# Reading a Protein Interface Swap by Swap: A Minibinder on Ribonuclease P Protein Component

The target is the ribonuclease P protein component from an unclassified Candidatus Riflebacteria bacterium, possibly a single domain of it.

Target sequence: MSVGNPQDSGRATLRAHSEFQRVFKEGTRFFRDGLGFCVRKASGISFRFGLSVPRRFGNAVLRNRLRRRIKEVIRHSSVLPESAELVICVNRPCAQFTFASLQAVCEWAFARVTRMRVIEPVAA

Starting binder sequence: SVELVEKKRPEVEELIELLEAGANEEVYDEVDDRVHGIVYLVAGGDDDIGESFFPVIMQLKVAPGSKNRKEEVAKALRRLKRHLRALKARLEA

Co-folded model of the target and the binder:
């Protein structure tokens, strides 16, 4: 798997279906530049992220390349949000993203997430 | 532009027809895929349209794994249909 720092973002991925569902059901949602973001903020959790890359937007090679590029953006970012689980949903052909465009939109999203309040999970 | 609107409208109409024909779990993967295509086609560079549909996209992804799967799938498809009809109306104006 990743050979990076054990505490780096590369180890902080969402893996189980139930983890994705929790973020999808509870998260605050926003969309920018062909990427959808779904964010669950809660006290006491570390930053974790997941990726959803629909097959319509590229073959397996292109989708995996995009996943690697997004992970690279996260790994090198100095502005990762805290206390958040974030799902990034791609809604644009994978080949249309550059590293620079991914970095710009992802760091914009991270700053937005950092400004969000922790929302209590208690149902009204 | 009128030309762009005329290219987008058939895709939206076809999906509405599929949903009205009783789309459910049997064609759910196709519906999910088509929504991504419509959002890409119609949004172009327009983040407002993408933002409008993203909650529907998320609901479509959550519904099949719910405890009340049948009910949640039906709710997601009804919501999608409403959003598509609103989008169709905007494209026709």
């Amino acid at each position: 798997m990743s050979v990076g720092n054990p505490q780096d973002s590369g180890r902080a991925t969402l893996r189980a279906h139930s983890e994705f569902q929790r973020v999808f059901k509870e998260g605050t949602r926003f969309f920018r530049d062909g990427l959808g973001f779904c964010v669950r903020k809660a006290s006491g959790i570390s930053f974790r992220f997941g990726l959803s890359v629909p097959r319509r937007f590229g073959n397996a090679v292109l989708r995996n390349r995009l996943r690697r590029r997004i992970k690279e953006v996260i790994r090198h970012s100095s502005v990762l949000p805290e206390s958040a689980e974030l799902v990034i949903c791609v809604n644009r052909p994978c080949a249309q993203f550059t590293f620079a465009s991914l970095q710009a939109v992802c760091e914009w999203a991270f700053a937005r997430v950092t400004r969000m309040r922790v929302i209590e999970p208690v149902a009204a | 532009s009128v030309e762009l609107v005329e290219k987008k409208r058939p895709e939206v109409e076809e999906l509405i027809e599929l949903l009205e024909a009783g789309a459910n779990e049997e064609v759910y993967d196709e519906v999910d895929d088509r929504v991504h295509g419509i959002v890409y086609l119609v949004a172009g560079g327009d983040d407002d349209i993408g933002e409008s549909f993203f909650p529907v996209i998320m609901q479509l992804k959550v519904a099949p794994g719910s405890k009340n799967r049948k009910e949640e799938v039906a709710k997601a498809l009804r919501r999608l249909k409403r959003h598509l009809r609103a989008l169709k109306a905007r494209l026709e104006a």

Every structure and every binding outcome below is a computer prediction, not a laboratory measurement.

## 1. His36Asn

The first mutant carries one swap, His36Asn, in the binder's second helix. Predicted affinity falls sharply, and the starting design remains the parent. In the parent, His36 rests against target Pro54 and Phe57 and hydrogen-bonds to target Asn91 through both its backbone and its side chain. For the mutant, the model settles on no reliable binding pose, so there are no new contacts to compare, and the size of the fall stays unexplained.

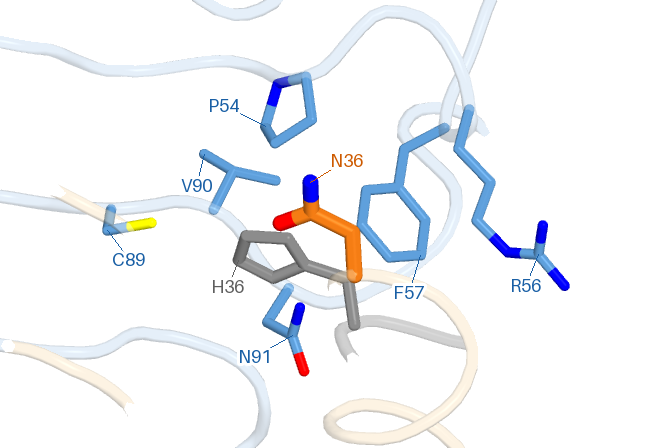
Close-up of His36Asn, with the old side chain in gray, the new one in orange and target residues Pro54, Arg56, Phe57, Cys89, Val90 and Asn91 in blue. These views use one predicted model apiece and draw its polar contacts as dashes; the text counts only contacts that most of the models share.

## 2. Arg9Ile/Ala23Gly/His36Phe

This mutant combines Arg9Ile in helix 1, Ala23Gly in a loop and His36Phe in helix 2. The combination is expected to reduce affinity greatly, so the parent stays. Neither Arg9 nor Ala23 has a steady target contact in the parent, whereas His36 has the contacts described above. Phe36 is aromatic but has no polar group with which to replace the side-chain hydrogen bond to target Asn91, which may contribute. The mutant has no dependable pose, and the three swaps cannot be separated.

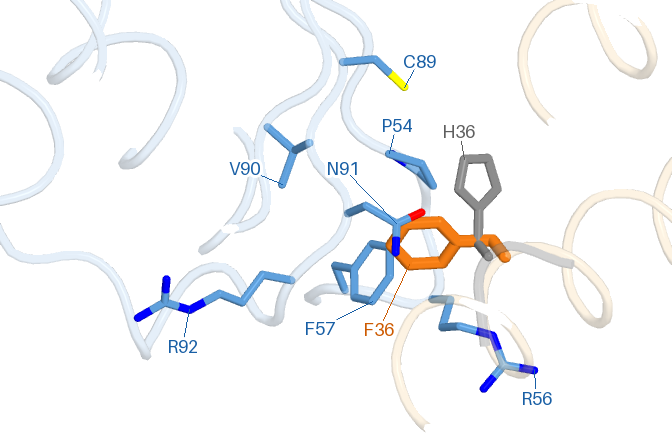
Close-up of His36Phe, laid onto the earlier design's pose, near target residues Pro54, Arg56, Phe57, Cys89, Val90, Asn91 and Arg92.

## 3. Ser52Phe

Ser52Phe, in helix 3, ranks higher than the starting design and becomes the new parent. Yet neither Ser52 nor Phe52 has a steady contact with the target. The changes appear elsewhere: the side chain of binder Asp33 now hydrogen-bonds to the backbone of target Arg56, and binder Val39 and Ala43 both reach target Phe31. Binder Asp47 is no longer listed close to the like-charged target Asp33. Against that, binder Glu51 loses target Phe30 and binder Phe54 loses target Arg29. The benefit is therefore probably indirect, and these contacts do not prove its source.

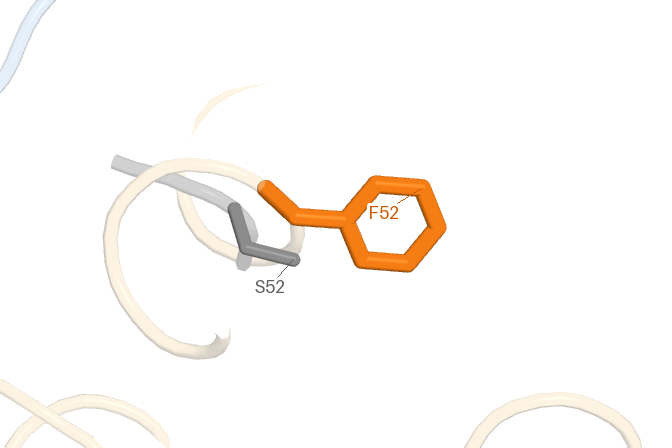
Close-up of Ser52Phe, where no target residue is close enough to be drawn.

## 4. Val39Ile/Phe54Asp/Ala63Phe

The next mutant joins Val39Ile in helix 2 to Phe54Asp and Ala63Phe in helix 3. It ranks far lower, and the Phe52 design stays the parent. There, Val39 touches target Phe31 and Asn91, while Phe54 lies against target Phe30, Phe31, Gly36 and Cys89. Ala63 meets target His17 and Gln21, with a backbone hydrogen bond to Gln21. Asp54 would put a small, charged group where a large hydrophobic one sat, a plausible source of trouble. Still, no pose can be trusted here, and no single swap can be blamed.

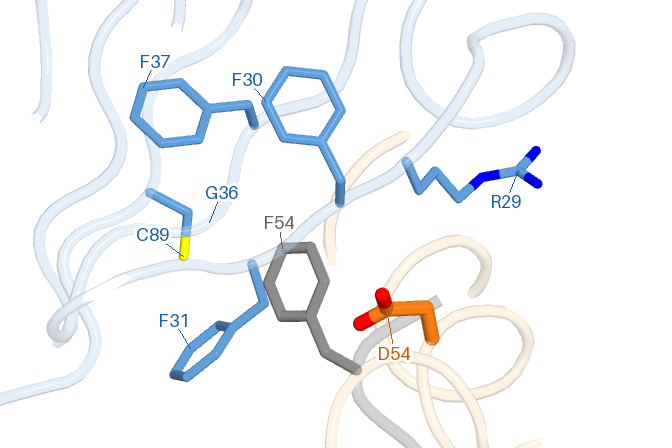
Close-up of Phe54Asp, laid onto the earlier design's pose, near target residues Arg29, Phe30, Phe31, Gly36, Phe37 and Cys89.

## 5. Arg34Leu

Arg34Leu, in helix 2, is computed to be strongly favorable and becomes the new parent. Arg34 only grazes target Arg56; Leu34 has no steady target contact at all. Removing one of two neighboring positive charges may ease repulsion, which would explain how losing a contact can help.

Around it, binder Asp29 gains a salt bridge with target Arg55, His36 reaches target Arg56 and Tyr40 reaches target Asn91. The costs are both of binder Asp33's hydrogen bonds to target Arg56, one from its backbone and one from its side chain, and His36's hydrogen bond to target Asn91. Asp33 keeps its salt bridge with target Arg56.

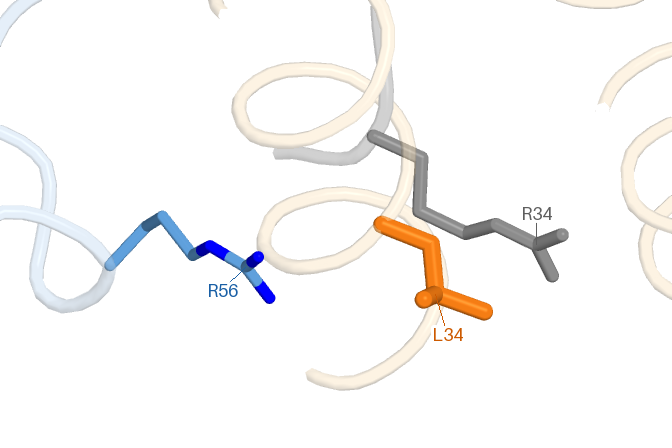
Close-up of Arg34Leu beside target residue Arg56.

## 6. Phe54Leu

For Phe54Leu, in helix 3, predicted affinity is essentially unchanged, so the parent is kept. Phe54 lies against target Arg29, Phe31, Gly36, Phe37 and Cys89. Leu54 holds on to the first three but loses Phe37 and Cys89. Elsewhere, binder Glu51 gains target Arg29 and Ile57 gains target Asn91, while Tyr40 loses its hydrogen bond to target Gln96. Leucine is still a sizable hydrophobic side chain, which probably explains why the swap is tolerated.

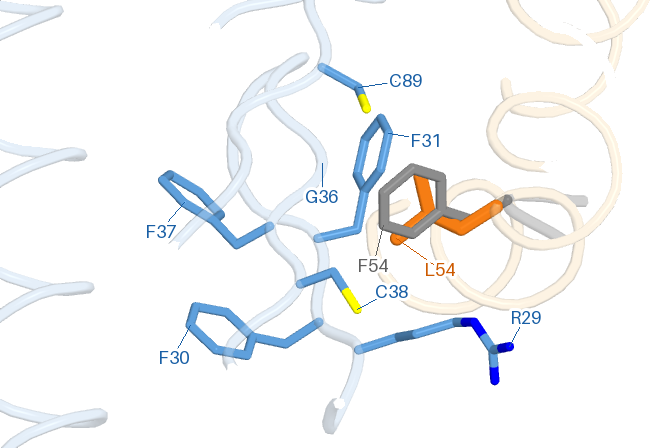
Close-up of Phe54Leu near target residues Arg29, Phe30, Phe31, Gly36, Phe37, Cys38 and Cys89.

## 7. Ile16Leu

Ile16Leu, in helix 1, is expected neither to help nor to hurt, and the parent stays. Neither side chain has a steady target contact, and the two are similar in size and greasiness, which fits the flat result. Small shifts occur elsewhere: binder Phe54 gains target Phe30, Met58 gains target Cys89 and Lys61 gains a backbone hydrogen bond to target Gln21. In exchange, binder Tyr40 loses target Asn91, Asp47 loses target Phe31 and Pro55 loses target Arg29.

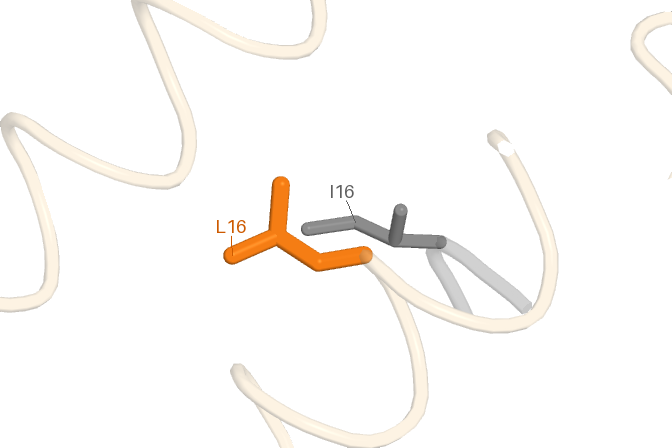
Close-up of Ile16Leu, where no target residue is close enough to be drawn.

## 8. Tyr40Arg

Tyr40Arg, in helix 2, is computed to be highly unfavorable, leaving the parent in place. Tyr40 touches target Phe57, Asn91, Arg92 and Pro93 and hydrogen-bonds to target Gln96. Arg40 keeps only Phe57. Farther away, binder Pro55 also loses target Arg29. The swap brings a positive charge to a site beside target Arg92, so repulsion may add to the lost contacts.

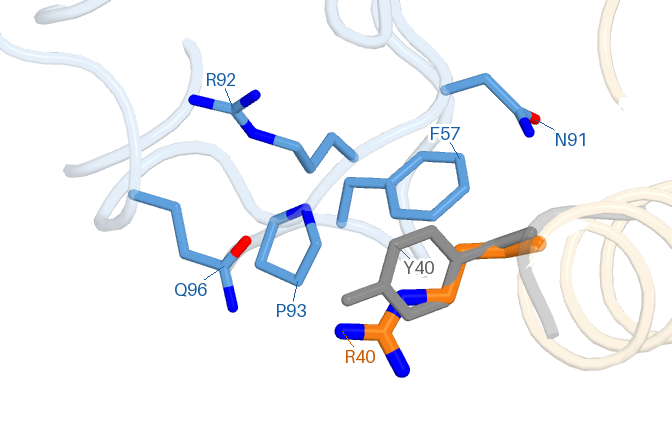
Close-up of Tyr40Arg near target residues Phe57, Asn91, Arg92, Pro93 and Gln96.

## 9. Asp33Leu/Asp47Gln/Glu51Asn

This mutant replaces three acids: Asp33Leu in helix 2, with Asp47Gln and Glu51Asn in helix 3. Predicted affinity drops by a large margin, and the parent is retained. Binder Asp33 forms a salt bridge with target Arg56. Binder Asp47 touches target Phe31 and Arg32 and hydrogen-bonds through its side chain to the backbone of target Asp33, despite the like charge there. Glu51 lies against target Phe30 and Phe31.

Leu33 cannot form a salt bridge, a likely part of the loss. The other two swaps came with it, however, and the mutant yields no convincing pose.

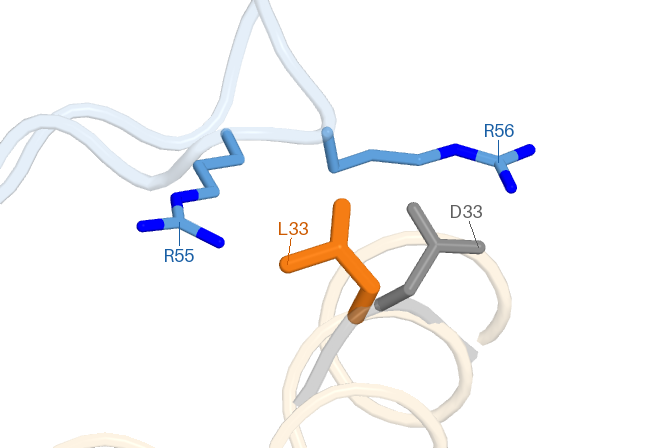
Close-up of Asp33Leu, laid onto the earlier design's pose, near target residues Arg55 and Arg56.

## 10. Gly50Tyr

Gly50Tyr, in helix 3, ranks level with the parent, which is not replaced. Gly50 has only marginal contact with target Phe31, whereas Tyr50 reaches target Phe31, Leu35, Gly36 and Asn91. Binder Asp47 also gains a side-chain hydrogen bond to the backbone of target Gly34. Meanwhile, binder Tyr40 loses its hydrogen bond to target Gln96, Glu51 loses target Phe30 and Phe54 loses target Gly36. The new contacts may simply be offset by those losses.

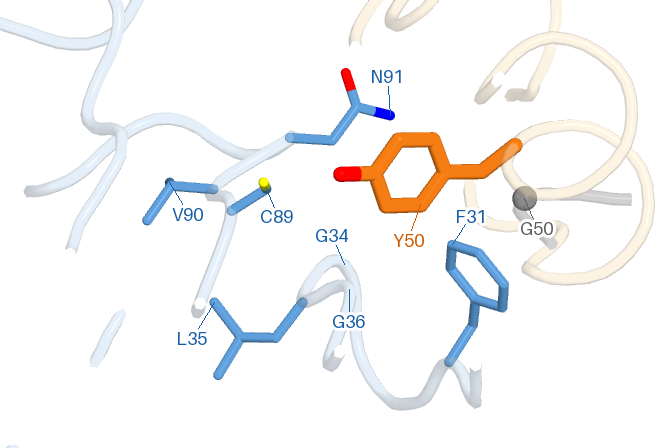
Close-up of Gly50Tyr near target residues Phe31, Gly34, Leu35, Gly36, Cys89, Val90 and Asn91.

## 11. Leu34Gln/His36Asn/Met58Val

Here Leu34Gln and His36Asn in helix 2 join Met58Val in helix 3. The mutant ranks higher and becomes the new parent, with all three swaps carried forward alongside Phe52. Gln34 lightly touches target Arg56, where Leu34 had no steady contact. Asn36 keeps target Pro54 and Phe57, gives up Arg56 and gains a backbone hydrogen bond to target Asn91. Val58 keeps target Phe24 and adds Arg29 and Cys38.

Elsewhere, binder Tyr40 and Lys61 gain backbone hydrogen bonds to target Asn91 and Gln21 respectively, and Phe54 gains target Cys38. Binder Asp47 loses target Phe31, Lys61 loses its packing against target Ser52, and Val62 loses target Phe20. The gain belongs to the set: His36Asn alone fared badly in the starting design, so its effect may depend on its surroundings.

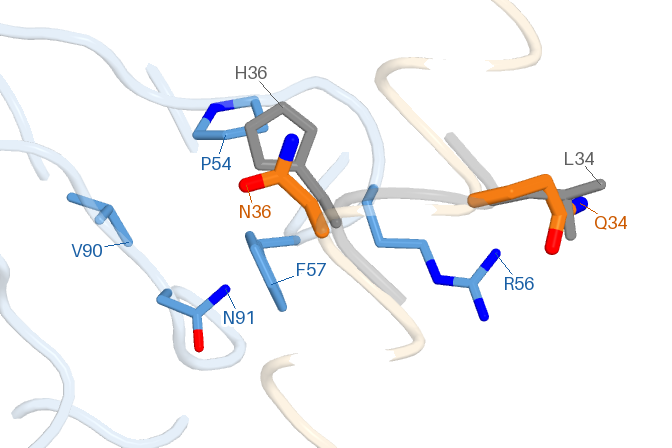
Close-up of His36Asn and Leu34Gln near target residues Pro54, Arg56, Phe57, Val90 and Asn91.

## 12. Phe54Trp

Phe54Trp, in helix 3, leaves predicted affinity about where it was, and the parent stands. Trp54 keeps every target neighbor of Phe54, namely Arg29, Phe31, Gly36, Phe37, Cys38 and Cys89. It adds Phe30, plus side-chain hydrogen bonds to the backbones of target Phe30 and Phe37. A large aromatic group evidently remains acceptable to the model, but the contacts do not explain why the additions bring no gain.

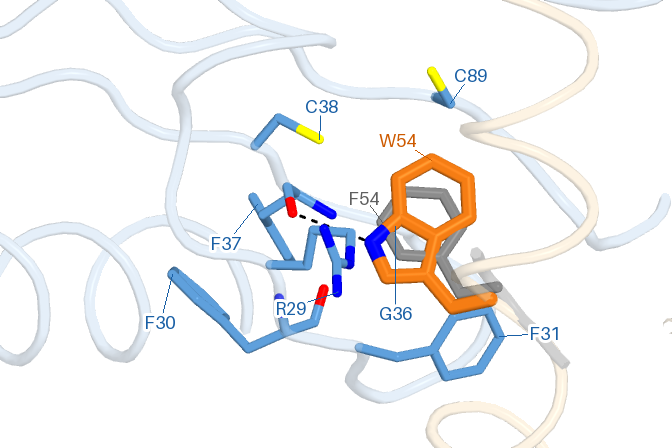
Close-up of Phe54Trp near target residues Arg29, Phe30, Phe31, Gly36, Phe37, Cys38 and Cys89.

## 13. Tyr40Phe/Phe54Arg/Lys61Arg

This mutant pairs Tyr40Phe in helix 2 with Phe54Arg and Lys61Arg in helix 3. It is expected to hurt affinity badly, so the parent remains. Tyr40 and Phe54 hold the target contacts already described, and Lys61 touches target Phe24, with a side-chain hydrogen bond to Ser52 and a backbone one to Gln21. Arg54 would bring charge into a largely hydrophobic site that also contains target Arg29, a probable handicap. Without a credible pose or separate tests, the share of each swap is unknown.

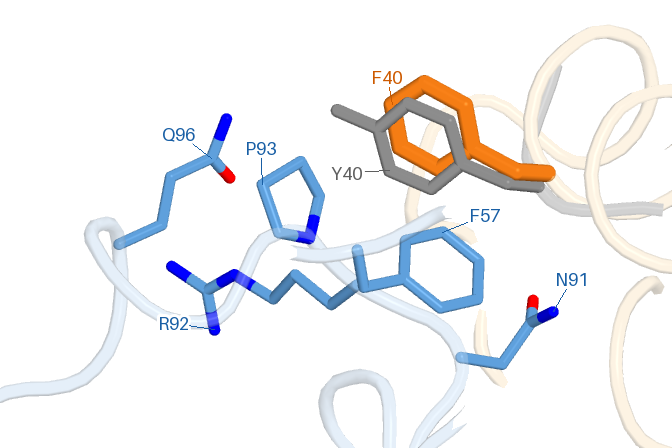
Close-up of Tyr40Phe, laid onto the earlier design's pose, near target residues Phe57, Asn91, Arg92, Pro93 and Gln96.

## 14. Gly50Ser

Gly50Ser, in helix 3, sends predicted affinity far down, and the parent is unchanged. Gly50 makes only slight contact with target Phe31, and the mutant's pose is too uncertain to interpret. Serine is small, and the much larger Tyr50 was tolerated in an earlier parent, so size alone does not account for the result. The contacts offer no explanation.

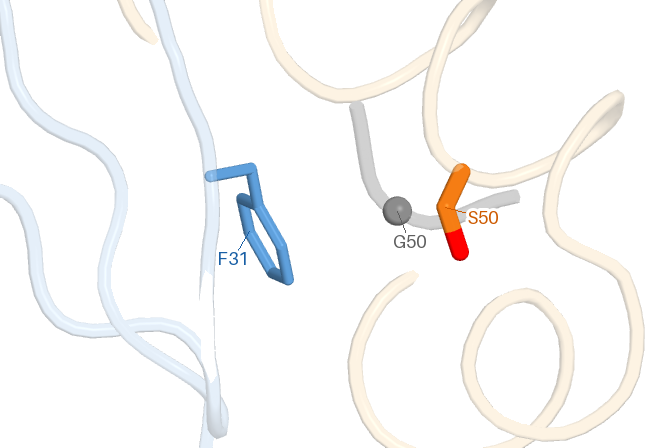
Close-up of Gly50Ser, laid onto the earlier design's pose, near target residue Phe31.

## 15. Asp33Lys

Asp33Lys, in helix 2, ranks far below the parent, which stays. Asp33 touches target Arg56 and forms a salt bridge with it; Lys33 has no steady target contact. Reversing the charge probably replaces attraction with repulsion.

The neighborhood changes too. Binder Asp29 loses its salt bridge with target Arg55, and Asn36 leaves target Pro54 and Phe57 while gaining a backbone hydrogen bond to target Arg56. Binder Phe54 gains target Phe30, evidently too little to compensate in the prediction.

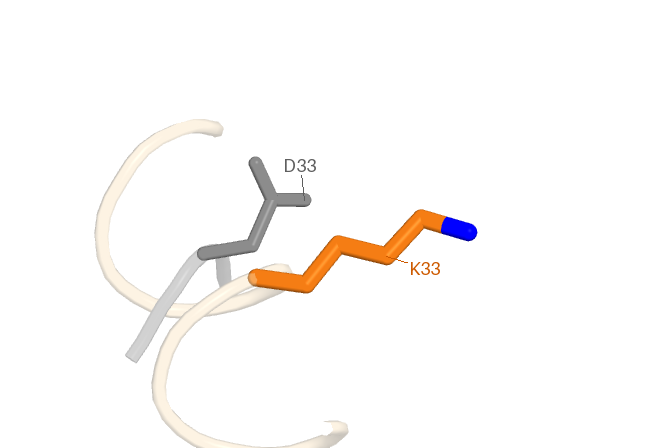
Close-up of Asp33Lys, with the old binder laid onto the new pose and no target residue close enough to be drawn.

## 16. Phe54Val

Phe54Val, in helix 3, is computed to be severely unfavorable, and the parent is kept. Phe54 spans target Arg29, Phe31, Gly36, Phe37, Cys38 and Cys89. Val54 is hydrophobic as well, but smaller than the phenylalanine, leucine or tryptophan tolerated here, so it may fill the site poorly. The model gives no firm pose against which to check this.

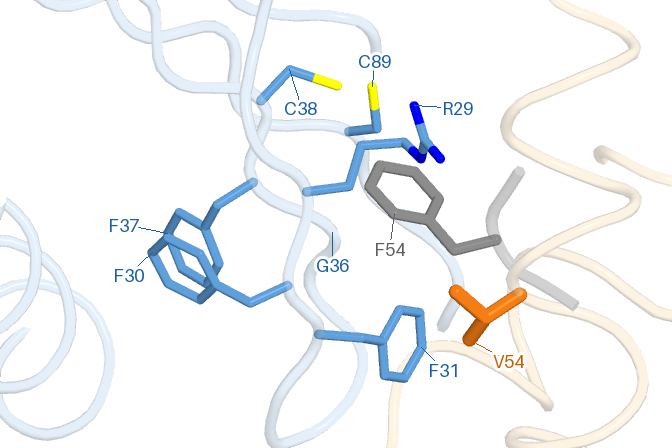
Close-up of Phe54Val, laid onto the earlier design's pose, near target residues Arg29, Phe30, Phe31, Gly36, Phe37, Cys38 and Cys89.

## 17. Asp33Glu

With Asp33Glu, in helix 2, predicted affinity barely moves, and the parent is not displaced. The salt bridge between Asp33 and target Arg56 gives way to side-chain hydrogen bonds from Glu33 to the backbones of target Arg55 and Arg56, along with contact against Arg55. Glu33 retains the negative charge beside these two arginines, which likely explains the tolerance.

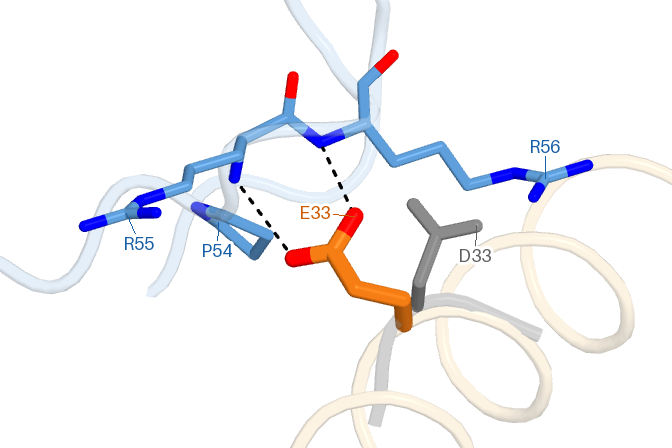
Close-up of Asp33Glu near target residues Pro54, Arg55 and Arg56.

## 18. Val39Trp

Val39Trp, in helix 2, is expected to reduce affinity greatly, and the parent holds. Val39 lightly touches target Asn91; Trp39 lies against both Phe31 and Asn91, but the whole pose shifts. Binder Asp33 loses its packing against target Arg56, Asn36 loses its backbone hydrogen bond to target Asn91 and Phe54 loses target Phe31.

There are gains as well: binder Asn36 meets target Arg56, Asp47 meets Phe31 and Ala63 meets His17. Tryptophan's bulk may push the helix out of a better fit.

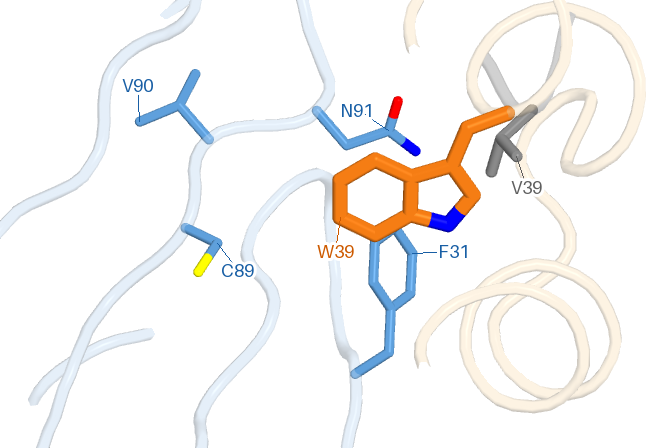
Close-up of Val39Trp near target residues Phe31, Cys89, Val90 and Asn91.

## 19. Tyr40Trp/Gly50Asp/Gly65Tyr

This mutant combines Tyr40Trp in helix 2 with Gly50Asp and Gly65Tyr in helix 3. It ranks far lower than the parent. Tyr40 has its broad set of contacts, including the side-chain hydrogen bond to target Gln96, while Gly50 and Gly65 make only faint contact, with target Phe31 and with His17 and Gln21 respectively. No pose is reliable enough to show what replaces these contacts, or which swap matters most.

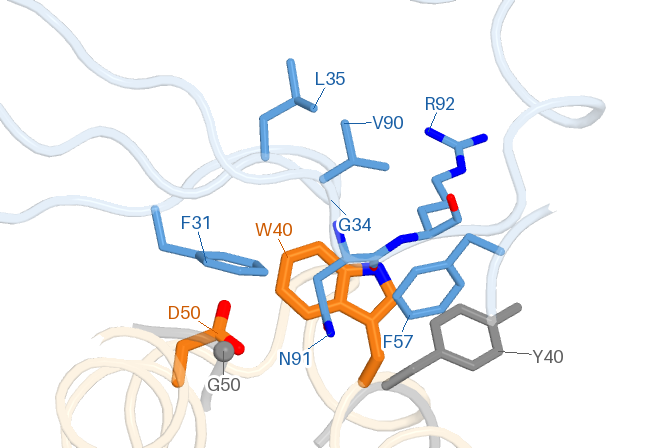
Close-up of Tyr40Trp and Gly50Asp, laid onto the earlier design's pose, near target residues Phe31, Gly34, Leu35, Phe57, Val90, Asn91 and Arg92.

## The best design and what this target wants

The best design is the mutant from trial 11. It differs from the start by Arg34Gln, His36Asn, Ser52Phe and Met58Val, and its predicted affinity is far higher.

Final binder sequence: SVELVEKKRPEVEELIELLEAGANEEVYDEVDDQVNGIVYLVAGGDDDIGEFFFPVIVQLKVAPGSKNRKEEVAKALRRLKRHLRALKARLEA

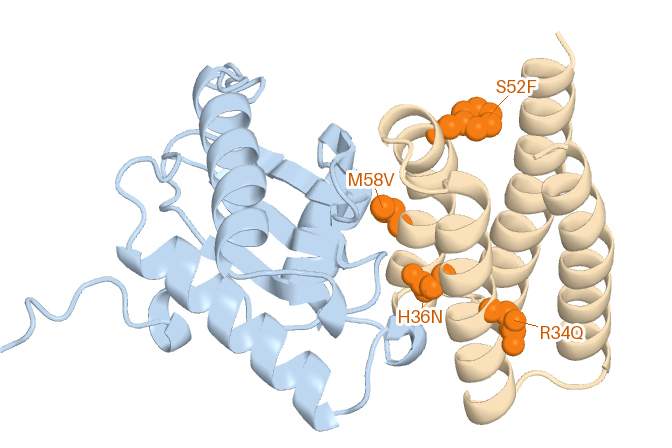
The whole final complex, with the target in pale blue, the binder in pale orange and the side chains that differ from the start as orange spheres.

The predictions favor an acid at binder position 33, facing target Arg55 and Arg56. Aspartate and glutamate do equally well, lysine does not, and leucine failed only in company. Nearby, Asp29 adds a salt bridge with target Arg55. At position 34, losing arginine's positive charge helps: leucine improves on it, and glutamine sits in the best design, though it arrived with other swaps.

Position 54 calls for a large hydrophobic side chain against target Phe31 and its neighbors. Phenylalanine, leucine and tryptophan rank alike, while valine falls far behind. Aspartate and arginine also appear in failed combinations, so charge there looks risky but is not tested alone.

Tyrosine is the safest choice at position 40, where it meets target Phe57, Asn91, Arg92 and Pro93. Arginine is predicted to be poor; phenylalanine and tryptophan were tried only alongside other changes. At position 39, valine is favored over bulky tryptophan.

Some positions resist simple rules. Asn36 suits the best design but not the starting one, and position 50 accepts tyrosine yet not serine. Phe52 helps without touching the target, and Val58 is supported only as part of a set. The predictions therefore favor keeping the acid at 33, the large hydrophobic group at 54 and the tyrosine at 40, avoiding added positive charge near the target's arginines, and judging a swap by the whole pose as well as by its own contacts.